Designing a nanobody against HypA

The target was the hydrogenase maturation factor HypA from Streptosporangiales: MHELGIAGAVLRAVERRAAGRRVRRARVRAGALLHISGPALNQAFVSVSDGTVADGAHLDVVIEPARLGCRSCGRTTTSDRMLAICPGCGGTHIDLQSGDGLVLESVQFVEAERKVENEPST

The starting nanobody, numbered sequentially along its chain, was: QVQLQESGGGLVQAGGSLRLSCAASGGVSGIIAMAWFRQAPGKAREFAAGILRISGSTDYEDSVKGRFTISRDNAKNTMYLQMNSLKPEDTAVYYCAANFLFSSGRLGDEEDYDYWGKGTQVTVSS

In silico complex, binder last:
Amino acid sequence: MHELGIAGAVLRAVERRAAGRRVRRARVRAGALLHISGPALNQAFVSVSDGTVADGAHLDVVIEPARLGCRSCGRTTTSDRMLAICPGCGGTHIDLQSGDGLVLESVQFVEAERKVENEPST
Amino acid sequence: QVQLQESGGGLVQAGGSLRLSCAASGGVSGIIAMAWFRQAPGKAREFAAGILRISGSTDYEDSVKGRFTISRDNAKNTMYLQMNSLKPEDTAVYYCAANFLFSSGRLGDEEDYDYWGKGTQVTVSS
Repeated sequence: MHELGIAGAVLRAVERRAAGRRVRRARVRAGALLHISGPALNQAFVSVSDGTVADGAHLDVVIEPARLGCRSCGRTTTSDRMLAICPGCGGTHIDLQSGDGLVLESVQFVEAERKVENEPST
Repeated sequence: QVQLQESGGGLVQAGGSLRLSCAASGGVSGIIAMAWFRQAPGKAREFAAGILRISGSTDYEDSVKGRFTISRDNAKNTMYLQMNSLKPEDTAVYYCAANFLFSSGRLGDEEDYDYWGKGTQVTVSS
């Protein structure tokens, strides 16, 4: 099950962006062709984030459909799988325009405790 | 865990060609992208070329565009770098790298690569 390895990569990216701050929420955008289970990735993330700055953080997993472009007719098609044949013209030269990426879209931090003597307030 | 093994490095005269290979093994199903980085003596490691596993979309550092071609064979979990018109400036250790997640969406961001090979030496003599 590849979701555990993916969850580890998500955690590392979240930790880099957090720079020591506690994380409340993170969002990943996942291409449909990766066949990632949102619930499984969430379960794996809970496991790997235990005891880290992301402990208890909510992970939003947004699945994006693939976008496929036909070189023959120029049509763009959305799909949850790779297509060998253009549904519009029957052409066989199909480019994957998107749907195979995994991107950390955003990280939201827990607000720091107010009036901490060593931090400026704004 | 992913393991990456480079091969195909060596000594070649300027103007010559080499083909590098990088075989991936282990938990390869999570790999989204693979890339070649290179480190010349006394310099920081830099991106050379990268490829997305599923789409085959590529990106290249400007200094190698038109001379280097990256490709993949997904059935063998192997990435290739065809290096043509080699120059002495291409002398470096070439590292294969694999990525599971992009922070920026760019293939060339070294921080996004979690798995690295040991490197293969390419030496281009005048």

Every structure and outcome described here came from a model's prediction, and none from an experiment.

The first design carried Ser55Lys in the binder's CDR2. Ser55 had rested against target Leu96 and hydrogen-bonded to target Asp100, partly through the backbone. The design underperformed the starting sequence in silico and was dropped. With no reliable placement of the binder, its contacts could not be read. Lysine might seem a natural partner for aspartate, but it may have been too long here.

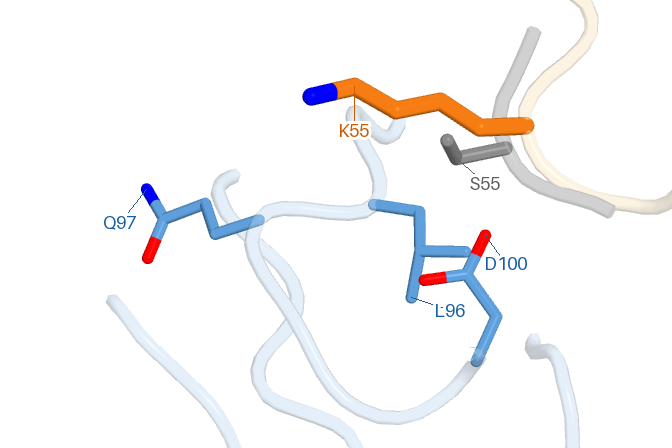
Ser55Lys is shown near target Leu96, Gln97 and Asp100, with the old side chain gray, the new one orange and target residues blue. These views use one predicted model apiece and draw its polar contacts as dashes; the discussion ignores those that don't recur across predictions.

The next design combined Leu52Arg in CDR2 with Phe100Leu and Ser104Arg in CDR3. Leu52 had grazed target Asp100, Phe100 had lain against Gly5, Ile6 and Ala9 on a target helix, and Ser104 had lacked a consistent partner. This combination outperformed in silico and became the parent sequence, the base for further swaps. Arg52 brushed target Asp100 and Gly101, Leu100 kept Gly5 and Ala9, and Arg104 remained unengaged. Positive charge near the aspartate may have helped, though no swap could be credited alone.

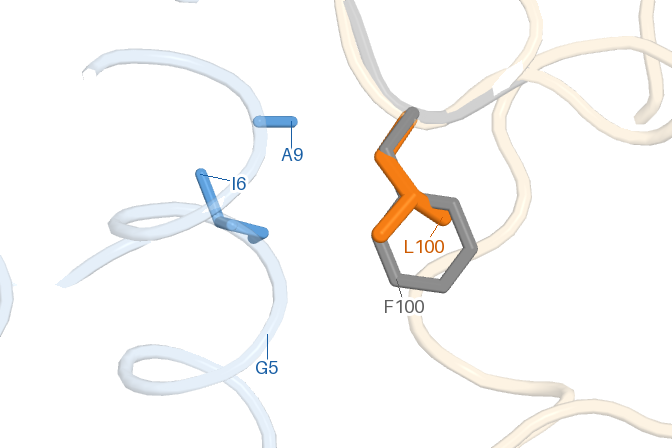
Phe100Leu is shown with target Gly5, Ile6 and Ala9.

Gly30Arg in CDR1 was then paired with Ile54Pro in CDR2. Gly30 had lightly touched target His2, while Ile54 had nestled against target Leu33, Leu96 and Asp100. In silico the pair underperformed by a wide margin and was discarded. The binder could not be placed with confidence. Losing glycine's flexibility or adding proline's rigidity could each have distorted a loop.

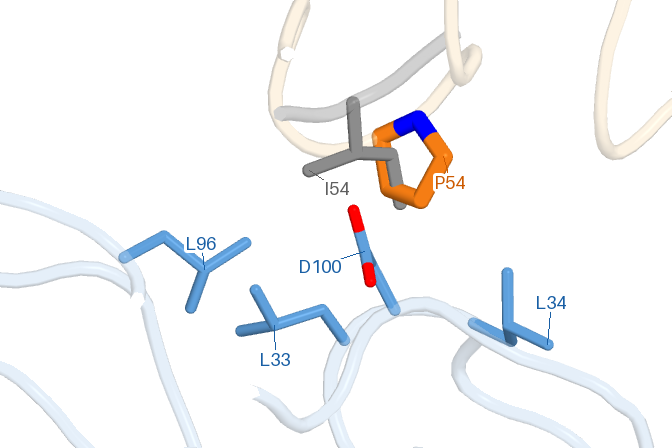
Ile54Pro is shown with target Leu33, Leu34, Leu96 and Asp100.

Arg52Thr replaced the arginine that skimmed target Asp100 and Gly101. This design underperformed in silico, so Arg52 stayed. Threonine retained only a faint contact with Asp100, suggesting that arginine's reach or charge was useful beside this acidic loop.

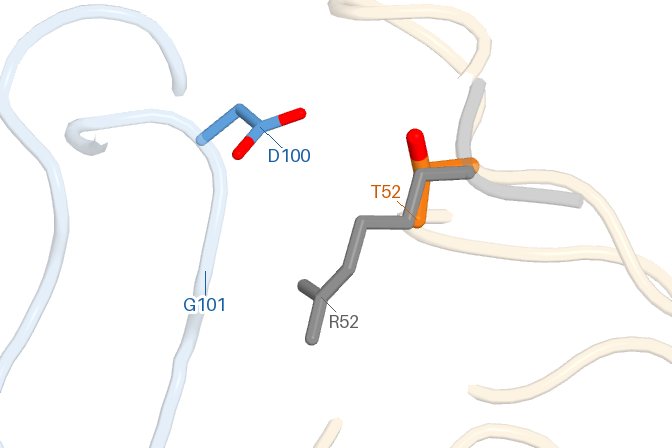
Arg52Thr is shown with target Asp100 and Gly101.

Ser103Glu altered a CDR3 residue in marginal contact with target Ala13, Val103 and Leu104. The design roughly matched the parent sequence in silico and was not kept. Glu103 did form salt bridges with target Arg16 and Arg17. Their benefit may have been offset by the cost of drawing charged groups out of water.

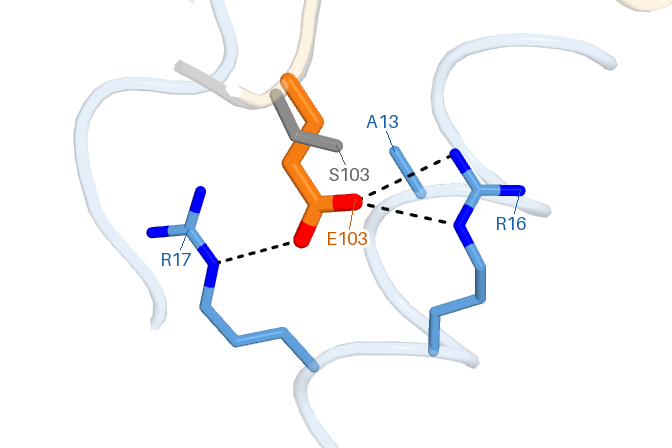
Ser103Glu is shown with target Ala13, Arg16 and Arg17.

Leu101Val shortened a CDR3 side chain that sat against target Val10 and Leu102. It greatly outperformed in silico and entered the parent sequence. Val101 kept those partners and added target Ala9. The compact, branched valine probably fitted more snugly between the target's helix and strand.

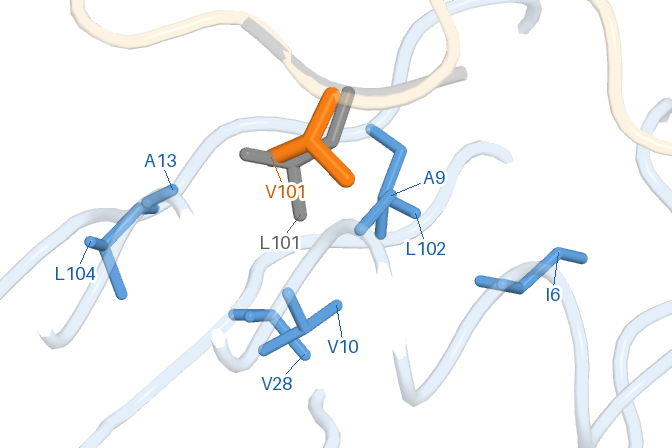
Leu101Val is shown with target Ile6, Ala9, Val10, Ala13, Leu102 and Leu104.

Another design joined Val28Thr in CDR1 to two reversions, Leu100Phe and Arg104Ser. Val28 had made no lasting contact, Leu100 had leaned on target Ala9, and Arg104 had grazed target Ser121. The result was about level in silico, and the parent sequence stood. Phe100 reached target Ile6 as well as Ala9, while Thr28 and Ser104 had no regular partners. Unless effects cancelled, the earlier swaps at binder positions 100 and 104 mattered little here.

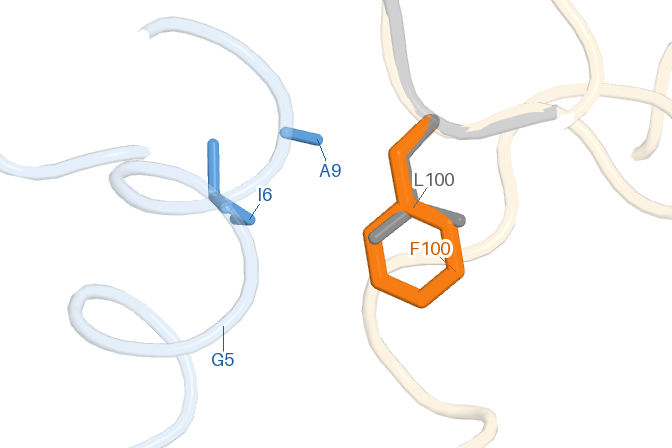
Leu100Phe is shown with target Gly5, Ile6 and Ala9.

Asn99Leu and Ser103Thr came together in CDR3. Asn99 had not engaged the target, and Ser103 had brushed target Arg17, Val103 and Leu104. The design outperformed the parent sequence in silico, and both swaps were carried forward. Leu99 likewise made no persistent contact, and Thr103 lightly touched target Ala13, Val103 and Leu104. These contacts did not explain the gain, although either swap might have steadied the loop.

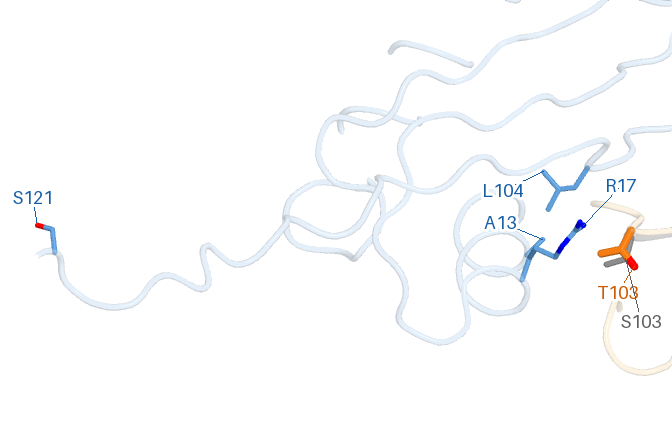
Ser103Thr is shown with target Ala13, Arg17, Leu104 and Ser121.

Arg52Gly and Asp114Ala removed charges from CDR2 and CDR3. In the parent sequence, Arg52 now formed a salt bridge with target Asp100, while Asp114 lay against target Arg12 and formed salt bridges with it and Arg16. The design underperformed severely in silico and was set aside. Neither Gly52 nor Ala114 held on to the target. The lost charge pairs were the likely cause, though their shares could not be separated.

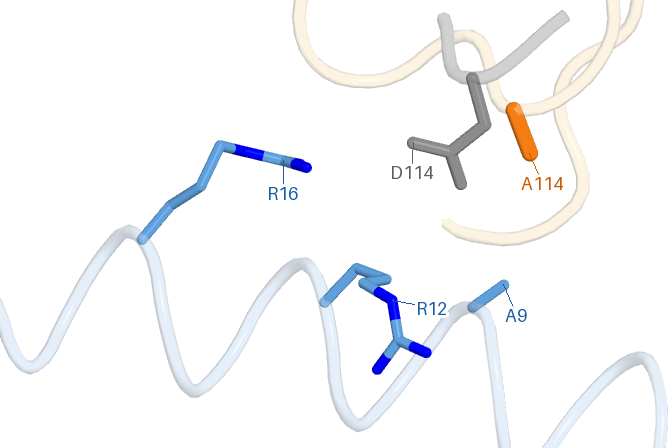
Asp114Ala is shown with target Ala9, Arg12 and Arg16.

In CDR1, Ser29Asn accompanied Ile32Trp. Ser29 had hydrogen-bonded to target His2, and Ile32 had fitted against target Leu34, Gly101 and Leu102. This pair heavily underperformed in silico, leaving the parent sequence unchanged. No dependable binding arrangement emerged. Tryptophan may have been too bulky for the isoleucine's niche, but disruption of the serine's hydrogen bond could also have contributed.

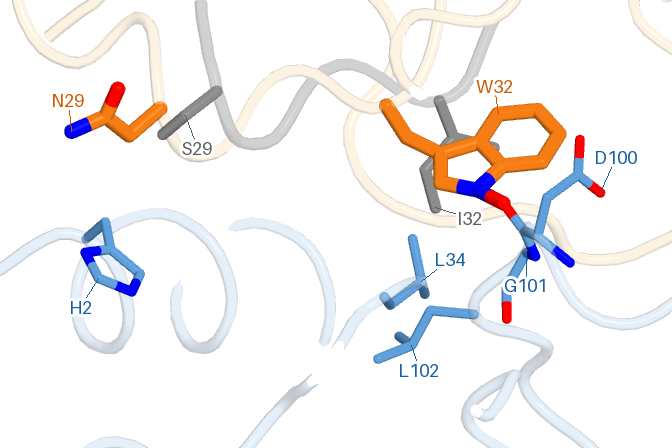
Ile32Trp and Ser29Asn are shown with target His2, Leu34, Asp100, Gly101 and Leu102.

Ile32Asn and Ile54Asn made two hydrophobic positions polar. Ile32 had covered target Leu34, Gly101 and Leu102, and Ile54 had met target Leu33 and Asp100. The design was rejected after underperforming badly in silico. Asn32 only skimmed Leu34 and Leu102, Asn54 kept Asp100 but lost Leu33, and the binder's Arg52 lost its salt bridge. Polar amides probably made poor partners for the target's leucines, with effects that spread to a neighboring contact.

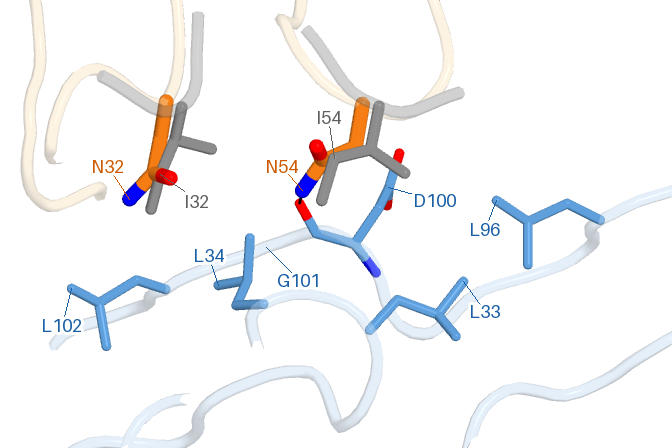
Ile32Asn and Ile54Asn are shown with target Leu33, Leu34, Leu96, Asp100, Gly101 and Leu102.

Val101Thr put a hydroxyl in place of a methyl on the residue touching target Ala9, Val10 and Leu102. In silico it underperformed, and valine was retained. Thr101 kept Ala9 and Leu102 but lost Val10. Because threonine and valine are so similar in shape, the result suggested that this site favored a fully nonpolar side chain.

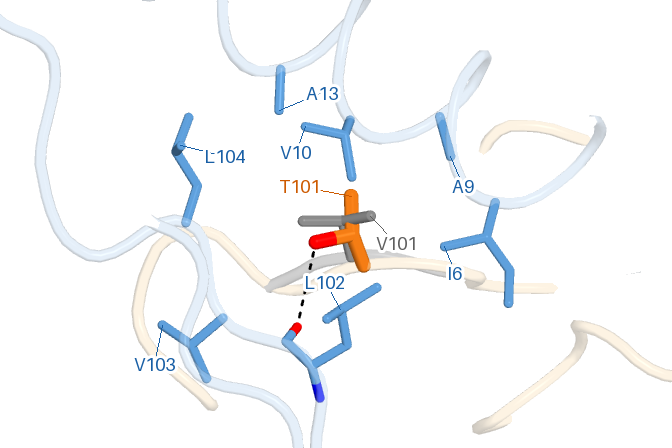
Val101Thr is shown with target Ile6, Ala9, Val10, Ala13, Leu102, Val103 and Leu104.

The following design carried Ser55Thr and Thr103Gly. Ser55 had touched target Leu96 and hydrogen-bonded to Asp100, while Thr103 had grazed target Ala13, Val103 and Leu104. It underperformed in silico, and neither swap was adopted. Thr55 preserved the serine's interactions and also pressed against Asp100, and Gly103 brushed target Arg17, Val103 and Leu104. The contacts revealed no clear loss, but threonine may have crowded its site or glycine loosened CDR3.

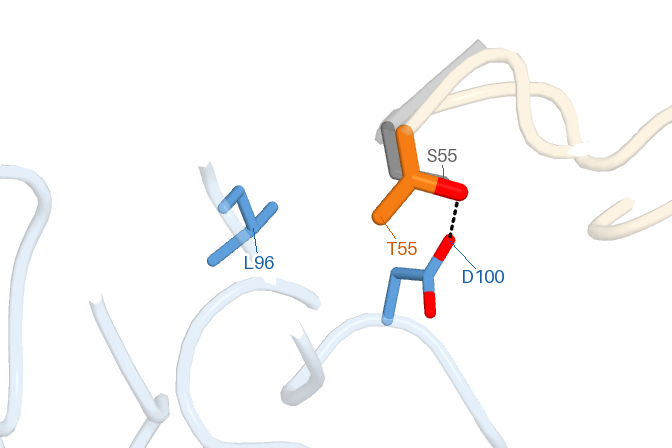
Ser55Thr is shown with target Leu96 and Asp100.

Leu100Trp was tried with Glu111Asp, also in CDR3. Leu100 had rested on target Ala9, and Glu111 had shared a backbone hydrogen bond with target Arg16. The parent sequence was kept, as this design underperformed it in silico. Yet Trp100 spread across target Gly5, Ile6 and Ala9, Asp111 kept the hydrogen bond, and binder Val101 gained target Leu104. The contacts left the decline unexplained, and showed that touching more of the target did not guarantee improvement.

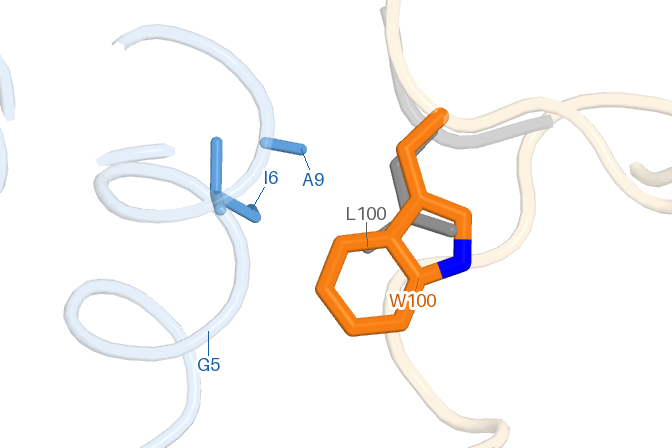
Leu100Trp is shown with target Gly5, Ile6 and Ala9.

Leu99Asn, Leu100Phe and Gly108Ser were combined in CDR3. Of the old residues, only Leu100 had consistently touched the target, at Ala9. This design underperformed in silico and was not carried forward. Phe100 covered target Gly5, Ile6 and Ala9, while Asn99 and Ser108 remained unengaged. Since Phe100 had been tolerated in an earlier combination, a change in loop shape from one of the other swaps was plausible but unproven.

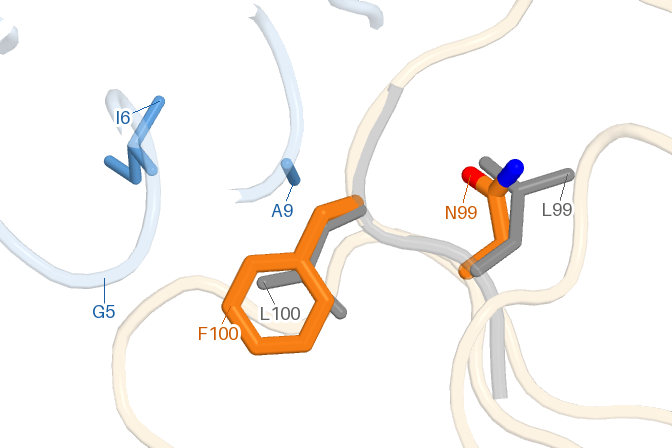
Leu100Phe and Leu99Asn are shown with target Gly5, Ile6 and Ala9.

The best design overall carried Leu52Arg, Asn99Leu, Phe100Leu, Leu101Val, Ser103Thr and Ser104Arg. It far outperformed the starting nanobody in silico, and its interface was predicted with confidence.

Its sequence was: QVQLQESGGGLVQAGGSLRLSCAASGGVSGIIAMAWFRQAPGKAREFAAGIRRISGSTDYEDSVKGRFTISRDNAKNTMYLQMNSLKPEDTAVYYCAALLVFTRGRLGDEEDYDYWGKGTQVTVSS

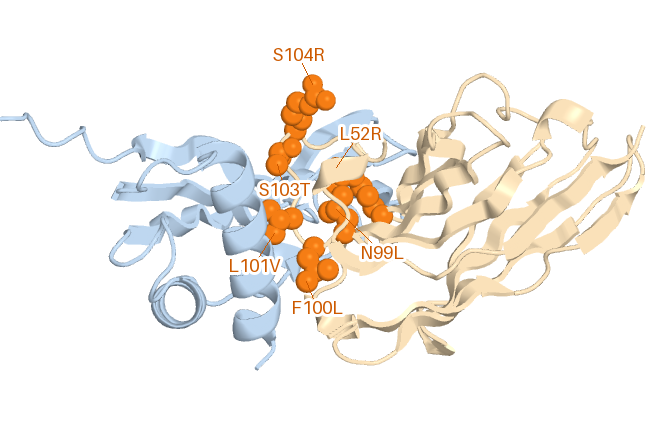
The whole final complex is shown with the target pale blue, the binder pale orange and the side chains that differ from the start as orange spheres.

The predictions favored a closely fitted hydrophobic center. The clearest preference was at binder position 101, where valine suited target Ala9, Val10 and Leu102 better than the longer leucine or polar threonine. Binder Ile32 and Ile54 covered target Leu34 and Leu33, respectively, and Leu100 sufficed against target Ala9. Binder Phe102, never swapped, lay against target Val103 and formed backbone hydrogen bonds with the strand at Leu102 and Leu104.

Around that center, the predictions favored complementary polar groups. Target Asp100 was met by the binder's positive Arg52 and small, hydrogen-bonding Ser55, and target His2 by Ser29. Target Arg12 and Arg16 were met by acidic Asp114, with Asp112 and Glu111 also engaging Arg16 and Tyr115 hydrogen-bonding to Arg12. The predictions argued against lysine at binder position 55, threonine at 52 and polarity at 101. From combined swaps, they also cautioned against bulk or polarity at 32, proline or asparagine at 54, and stripping the charges from 52 and 114 together.